# Editing an antibody Fv against the PLEKHM1 RUN domain

The target is the RUN domain of mouse Pleckstrin homology domain-containing family M member 1.

Target sequence: TSEDGDANTMCSALEAVFIHGLHAKHIRAEAGGKRKKHTHQKALPQPVFWPLLKAITHRHIVSDLEHLVFINTDVGRCRAWLRLALNDGLMECYLKLLLQEPARLCEYYQPTALLRDAEEAEFLLSFLQGLTSLSFELSYKSA

Starting Fv, with its residues marked HC (heavy chain) or LC (light chain) and numbered sequentially along each: VH: QITLKESGPTLVKPTQTLTLTCTVSGFSLSDYYIHWIRQPPGKALEWLGVIWLFESTDYNAAFMSRLTITKDNSKNQVVLTMNNMDPVDTATYYCARTRVMPGDIDYWGQGTLVTVSS VL: DIQMTQSPSSLSASVGDRVTITCKASQDILKFLAWYQQKPGKAPKLLIYDAYKLQTGVPDRFSGSGYGTDFTFTISSLQPEDIATYFCQQKFYTPVTFGQGTKLEIK

Predicted starting complex, target first:
């Protein structure tokens, strides 16, 4: 039962971890309905790592998330996944599974990414382990 | 108000097919997974299988050749079919519900004892 | 498949005694372990979830601890109504797996 503001900040921070160091091809996969401008400085990164999350997530949870009525983009599914993983205490477990697959991390992330830095990844896991006494009830129907 | 109730025959002869129905109330089968779990007298619980929200299934490998789980959301029913019953299949059969986590069971049915004998 | 090994298989204790039951998972299941009480002829009743969290309506003499592969269930002061079989269950993997149970009796 974290406070809503703190819980949403946590979700944004975790999303930033998954976006950090993402290869350019995974940033631009989704159009989002907005036109590109001359400068890419205005284009916000799109968290297009849904295939990465699918590979480590229980098949039935993937099915549940892909059937959400009001979420029809992979960006939205990533955000729903983060909230579901926090709500059900699955974040630490799924991160452990992801970190055990360095070839898949290499496919998605530059060498300097947080998720490819052994020290930062261990710190993140330690942080998530410290959250086990907290309960989250985040809404994920509208990312 | 949330209930699961197993129904079907209590006596089955060897080689026959067992059909059990789990009738649910107080929740929608479009929101929860239903598991079948059995317990032979005096023995540990054995997980048989699960039907997920969109009718895909997973079965215990020991039983998968003779086990089918189906559901009808409009009737609030989940059906277990188990072929080629043997006396060792004598057990109390339960249905149970979970959501998200595969084993996060929050409600069990009362169970139905099925005896397999000639 | 994840095997859940409980110890002991049976236990006799007096009213007021502290009772301890252990459960070992064959691989890391983090906190994803539940403890159930089952009385003869009844469906299992959830007591402890996520290793240590007490289910609503369960007396606080029941507790759980552990992380990873080794888990402990404790009744701090045994009561006569606690006669039952107790078992653990891992919640994360399919197939869902259960400990073989510990039959608790009052002497």
């Amino acid at each position: 039962t974290s406070e809503d503001g703190d819980a949403n900040t946590m979700c944004s921070a975790l999303e930033a971890v998954f976006i950090h160091g993402l290869h350019a091809k995974h940033i631009r996969a989704e159009a989002g309905g907005k036109r590109k401008k001359h400068t890419h400085q205005k284009a916000l990164p799109q968290p297009v790592f849904w295939p990465l999350l699918k590979a480590i997530t229980h098949r039935h949870i993937v099915s549940d998330l892909e059937h959400l009525v009001f979420i029809n983009t992979d960006v939205g599914r990533c955000r729903a996944w983060l909230r579901l993983a926090l709500n059900d205490g699955l974040m630490e477990c799924y991160l452990k599974l992801l970190l055990q697959e360095p070839a898949r991390l290499c496919e998605y992330y530059q060498p300097t990414a947080l998720l490819r830095d052994a020290e930062e990844a261990e710190f993140l896991l330690s942080f998530l382990q410290g959250l086990t006494s907290l309960s989250f009830e985040l809404s994920y129907k509208s990312a | 108000q949330i209930t699961l109730k197993e129904s079907g025959p209590t006596l089955v002869k060897p080689t026959q097919t067992l059909t059990l129905t789990c009738t649910v109330s107080g929740f929608s089968l479009s929101d929860y997974y239903i598991h079948w779990i059995r317990q032979p007298p005096g023995k540990a619980l054995e997980w048989l299988g699960v039907i997920w929200l969109f009718e895909s299934t997973d079965y215990n490998a020991a039983f998968m050749s003779r086990l089918t789980i189906t559901k009808d959301n409009s009737k609030n029913q989940v059906v277990l079919t188990m072929n080629n019953m043997d006396p060792v299949d004598t057990a109390t059969y339960y249905c149970a519900r979970t959501r998200v986590m595969p084993g996060d069971i929050d409600y069990w049915g009362q169970g139905t004892l099925v005896t397999v004998s000639s | 498949d994840i095997q859940m090994t409980q110890s002991p298989s049976s236990l006799s204790a007096s009213v007021g005694d502290r009772v301890t039951i252990t459960c070992k998972a064959s691989q890391d299941i983090l906190k994803f372990l539940a403890w159930y009480q089952q009385k003869p002829g009844k469906a299992p009743k959830l007591l402890i979830y996520d290793a240590y969290k007490l289910q609503t309506g369960v007396p606080d003499r029941f507790s759980g601890s552990g992380y990873g592969t080794d888990f402990t269930f404790t009744i701090s002061s045994l009561q006569p109504e606690d006669i039952a079989t107790y078992f653990c269950q891992q919640k994360f993997y399919t197939p869902v797996t259960f400990g073989q149970g510990t039959k608790l009796e009052i002497k």

All structures and binding outcomes here are computed predictions rather than measurements.

## Step 1: LC L30Y

With LC L30Y included, the binder is predicted to track the starting design closely, so the start remains the incumbent. The larger ring keeps the leucine's contacts with target Cys93 and Lys96 and adds Leu97. HC Val100, however, loses its contacts with target His60 and Ile61, which may cancel the gain.

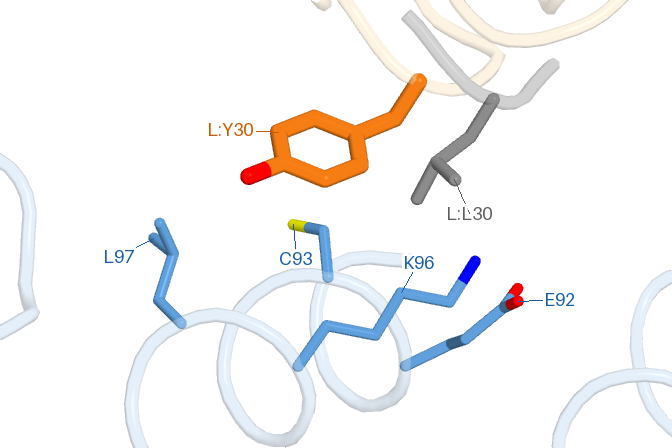
LC L30Y beside Glu92, Cys93, Lys96 and Leu97, with the old side chain gray, the new one orange and target residues blue. Throughout, dashed lines are the polar contacts of just the one model drawn; the text goes by what most predictions agree on, which may be fewer bonds.

## Step 2: HC P102R

Given HC P102R, the binder is predicted to bind slightly more readily and becomes the incumbent. The proline lies against target His58 and His60, whereas the arginine meets Asp88 and forms a backbone hydrogen bond with it. A positive charge plausibly suits this acidic site, but the pose also shifts, bringing HC Ser30 to target Lys141 and HC Phe54 to target Asp64 and Leu68.

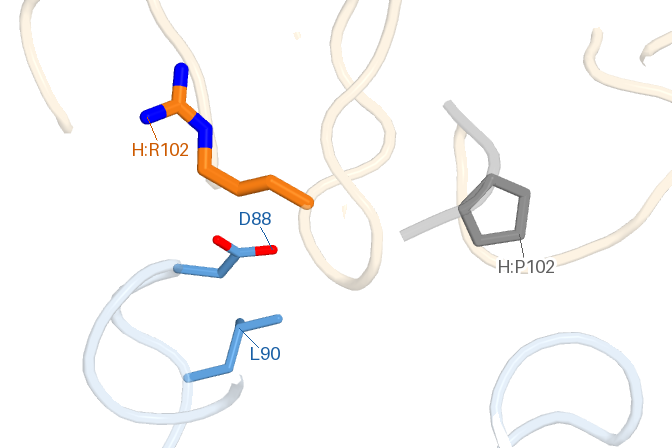
HC P102R near target Asp88 and Leu90, with the old binder laid onto the new pose.

## Step 3: HC L53Y/F54S/M101I and LC F92Q

With these edits in place, the binder is predicted to fall far below the incumbent, and no reliable pose emerges. In the incumbent, HC Met101 nestles among target Ile61, Trp81, Leu84, Ala85, Asp88 and Tyr94. Branched isoleucine may fit there poorly, and serine cannot cover target Asp64, His67 and Leu68 as HC Phe54 does, but no edit is isolated.

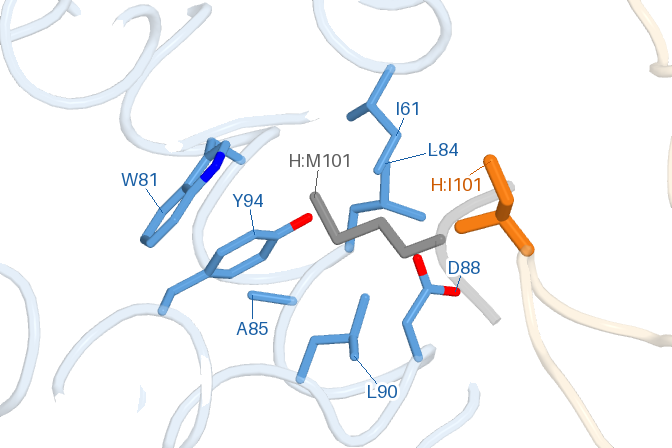
HC M101I among target Ile61, Trp81, Leu84, Ala85 and Tyr94.

## Step 4: HC M101D

As long as it carries HC M101D, the binder is expected to underperform the incumbent severely. This edit alone leaves the pose uncertain, probably because it brings a negative charge to a largely hydrophobic pocket beside target Asp88.

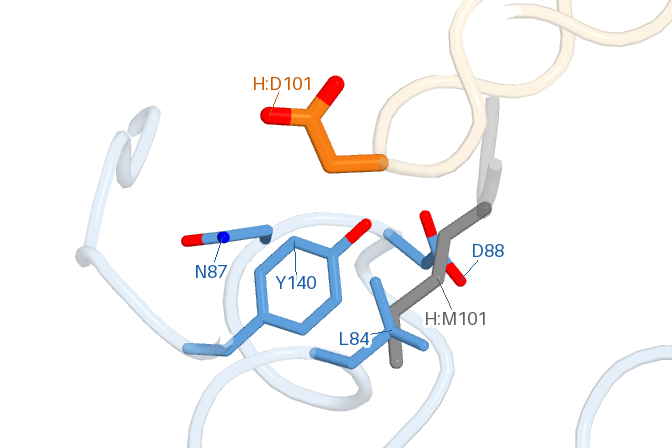
HC M101D near target Leu84, Asn87, Asp88 and Tyr140, with the old binder laid onto the new pose.

## Step 5: HC E55G/D104Q and LC F32A/F92L

So edited, the binder is predicted to bind far less readily and cannot be placed reliably. Neither original HC residue has a steady target contact, and LC Phe92 only grazes target His58. Removing the LC Phe32 ring from target Leu90 and Cys93 is one possible cause, and altered loop shape is another.

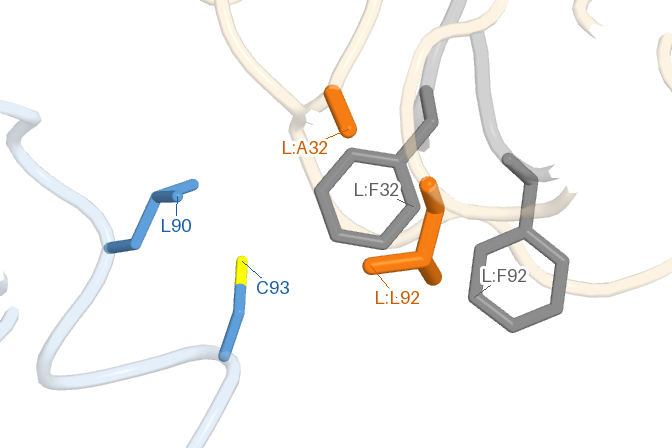
LC F32A/F92L beside target Leu90 and Cys93.

## Step 6: HC W52F/F54H and LC K31F

With these edits in place, the binder matches the incumbent in predicted binding and is set aside. HC Phe52 still rests on target His60. HC His54 gives up target Leu68 for hydrogen bonds to Ser63 and Asp64, and LC Phe31 reaches target Lys96 as well as Cys93. Packing lost by HC Arg102 and LC Phe32 may offset these additions.

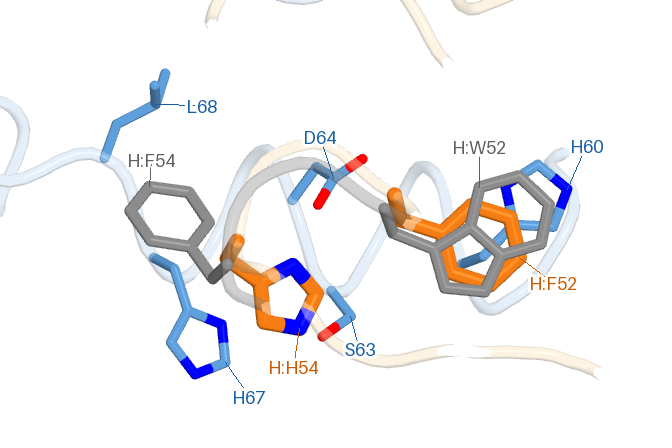
HC W52F/F54H beside target His60, Ser63, Asp64, His67 and Leu68.

## Step 7: HC F54H/S56G/V100I

With this set included, the binder is expected to stay level with the incumbent, which is retained. HC His54 again bonds to target Ser63 and Asp64, and the extra carbon of HC Ile100 extends packing from target Ile61 and Leu84 to Tyr140. HC position 56 has no steady contact either way, while HC Met101 loses target Tyr94.

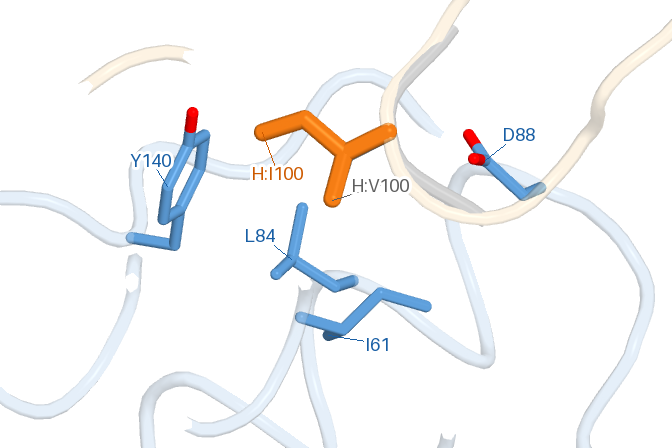
HC V100I beside target Ile61, Leu84, Asp88 and Tyr140.

## Step 8: HC R99D

Given HC R99D, the binder is predicted to bind far less readily, with no dependable pose. HC Arg99 forms a salt bridge with target Asp88 and a hydrogen bond to the Asn87 backbone. Reversing its charge probably turns attraction into repulsion.

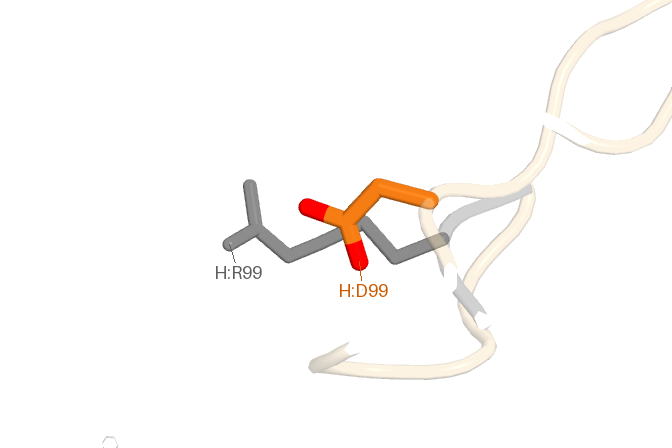
HC R99D, with the old binder laid onto the new pose.

## Step 9: HC W52F/S56G/V100I and LC T94Y

With these edits in place, the binder is predicted to outperform the incumbent and replaces it. Unlike the threonine, LC Tyr94 reaches target His60, joining HC Phe52 there. HC Ile100 again adds target Tyr140, and HC Leu53 gains a backbone hydrogen bond to target Asp64. All the HC edits have appeared in neutral combinations, which points to the added aromatic contact without isolating it.

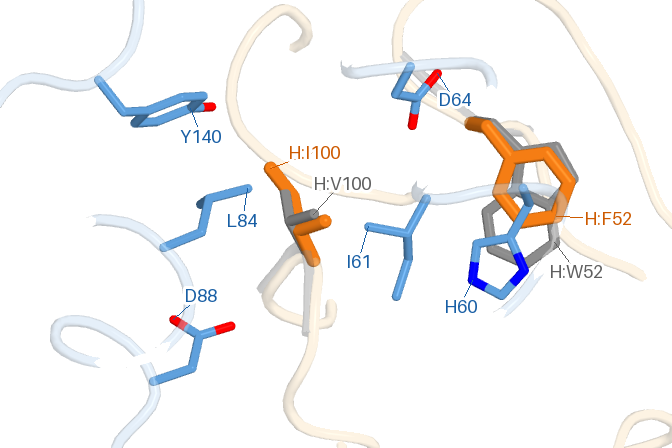
HC W52F/V100I beside target His60, Ile61, Leu84 and Tyr140.

## Step 10: HC F52L/L53R/F54N

As long as it carries these edits, the binder is expected to trail far behind the incumbent, and its pose is unresolved. The original residues cover target His60, Asp64, His67 and Leu68 along one helix. Losing both rings may strip away that cover, which an arginine near Asp64 apparently cannot make up for.

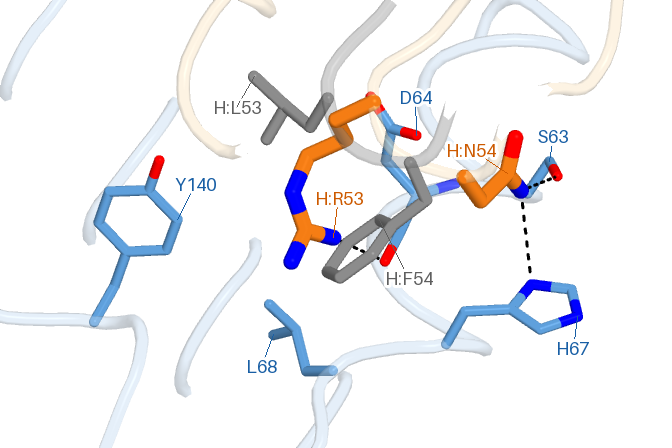
HC L53R/F54N beside target Ser63, Asp64, His67, Leu68 and Tyr140.

## Step 11: HC S30T/F54H/R99T and LC F92L

So edited, the binder is predicted to bind far less readily. HC Thr30 and LC Leu92 keep their backbone hydrogen bonds to target Lys141 and His58, respectively, and HC His54 bonds to target Asp64. HC Thr99 trades the salt bridge with target Asp88 for a hydrogen bond. In light of step 8, the missing charge is the likeliest cause.

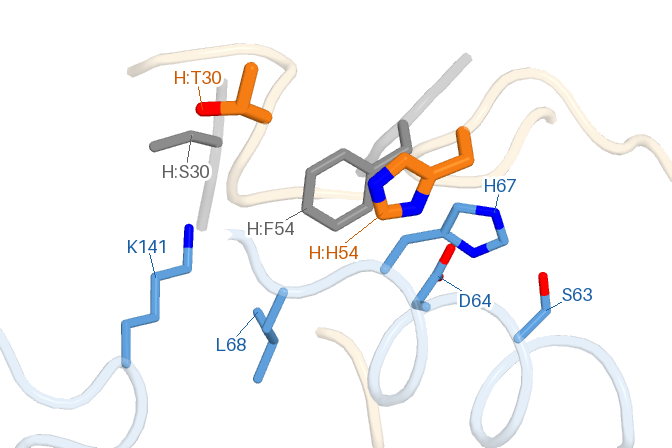
HC S30T/F54H beside target Ser63, Asp64, His67, Leu68 and Lys141.

## Step 12: HC F54H/I100V and LC D50E

With these edits in place, the binder matches the incumbent in modelled binding and is not kept. HC Val100 loses target Tyr140 but gains a backbone hydrogen bond to Asp88. HC His54 bonds to target Ser63 and Asp64, while LC Glu50, like the aspartate before it, only brushes the target.

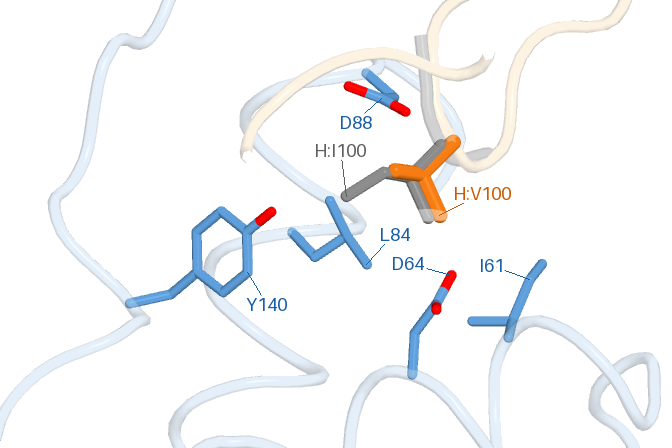
HC I100V beside target Ile61, Leu84, Asp88 and Tyr140.

## Step 13: LC K31L/K91Y/Y94Q

With this set included, the binder is expected to underperform the incumbent. LC Leu31 adds target Lys96, and LC position 91 stays marginal, but LC Gln94 scarcely reaches target His60. The result fits the idea that His60 favors an aromatic neighbor here, although removing the two lysines may also matter.

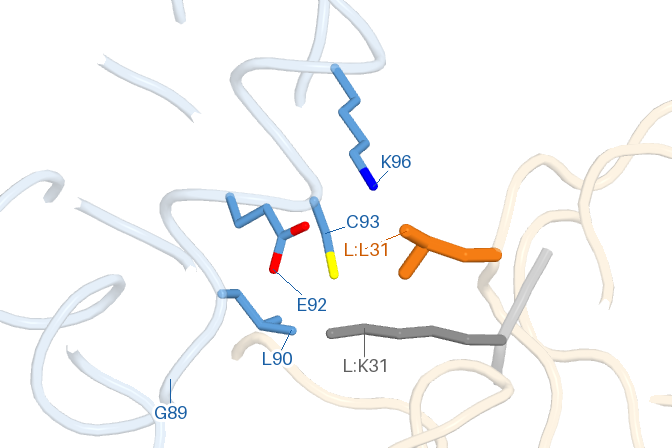
LC K31L beside target Gly89, Leu90, Glu92, Cys93 and Lys96.

## Step 14: HC S30T/F54H and LC F32L

Given these edits, the binder is predicted to bind slightly more readily and becomes the incumbent. HC His54 again bonds to target Ser63 and Asp64, and HC Thr30 keeps only the backbone bond to target Lys141. LC Leu32 holds target Leu90 but releases Cys93, which LC Leu30 takes up. LC Phe92 gains target Leu97, and HC Met101 gains target Leu90. The smaller leucine may let these residues settle closer, though the edits cannot be separated.

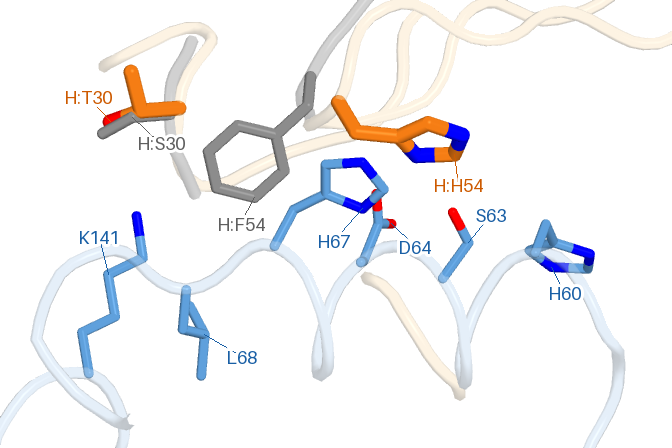
HC S30T/F54H beside target His60, Ser63, Asp64, His67 and Lys141.

## HC S30T/W52F/F54H/S56G/V100I/P102R and LC F32L/T94Y

The best design combines steps 2, 9 and 14. Its interface is confidently modelled, and it is predicted to bind far better than the start.

Final sequence: VH: QITLKESGPTLVKPTQTLTLTCTVSGFSLTDYYIHWIRQPPGKALEWLGVIFLHEGTDYNAAFMSRLTITKDNSKNQVVLTMNNMDPVDTATYYCARTRIMRGDIDYWGQGTLVTVSS VL: DIQMTQSPSSLSASVGDRVTITCKASQDILKLLAWYQQKPGKAPKLLIYDAYKLQTGVPDRFSGSGYGTDFTFTISSLQPEDIATYFCQQKFYYPVTFGQGTKLEIK

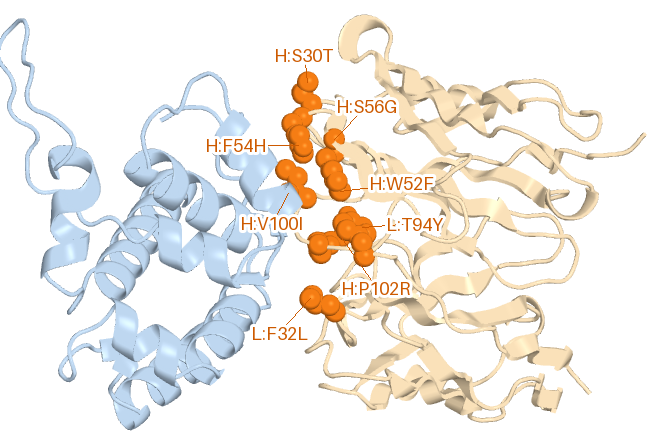
The final complex, with the target pale blue, the binder pale orange and side chains that differ from the start as orange spheres.

## What the predictions favor

The clearest preferences, each supported by a single edit, are HC Arg99 against target Asp88 and hydrophobic HC Met101 in the pocket around target Trp81 and Leu84. Arginine at HC 102 adds a little, and either valine or isoleucine serves at HC 100.

Combined edits suggest surrounding target His60 with aromatic rings, including phenylalanine or tryptophan at HC 52 and tyrosine at LC 94. They also favor histidine or phenylalanine at HC 54, against target Asp64 and His67, and leucine or phenylalanine at LC 32, against target Leu90.

The predictions disfavor aspartate at HC 99 or 101, along with combinations that neutralize HC 99, remove the rings at HC 52, HC 54 or LC 94, or shrink LC 32 to alanine. Added contacts alone often leave predicted binding unchanged, perhaps because others are lost in exchange.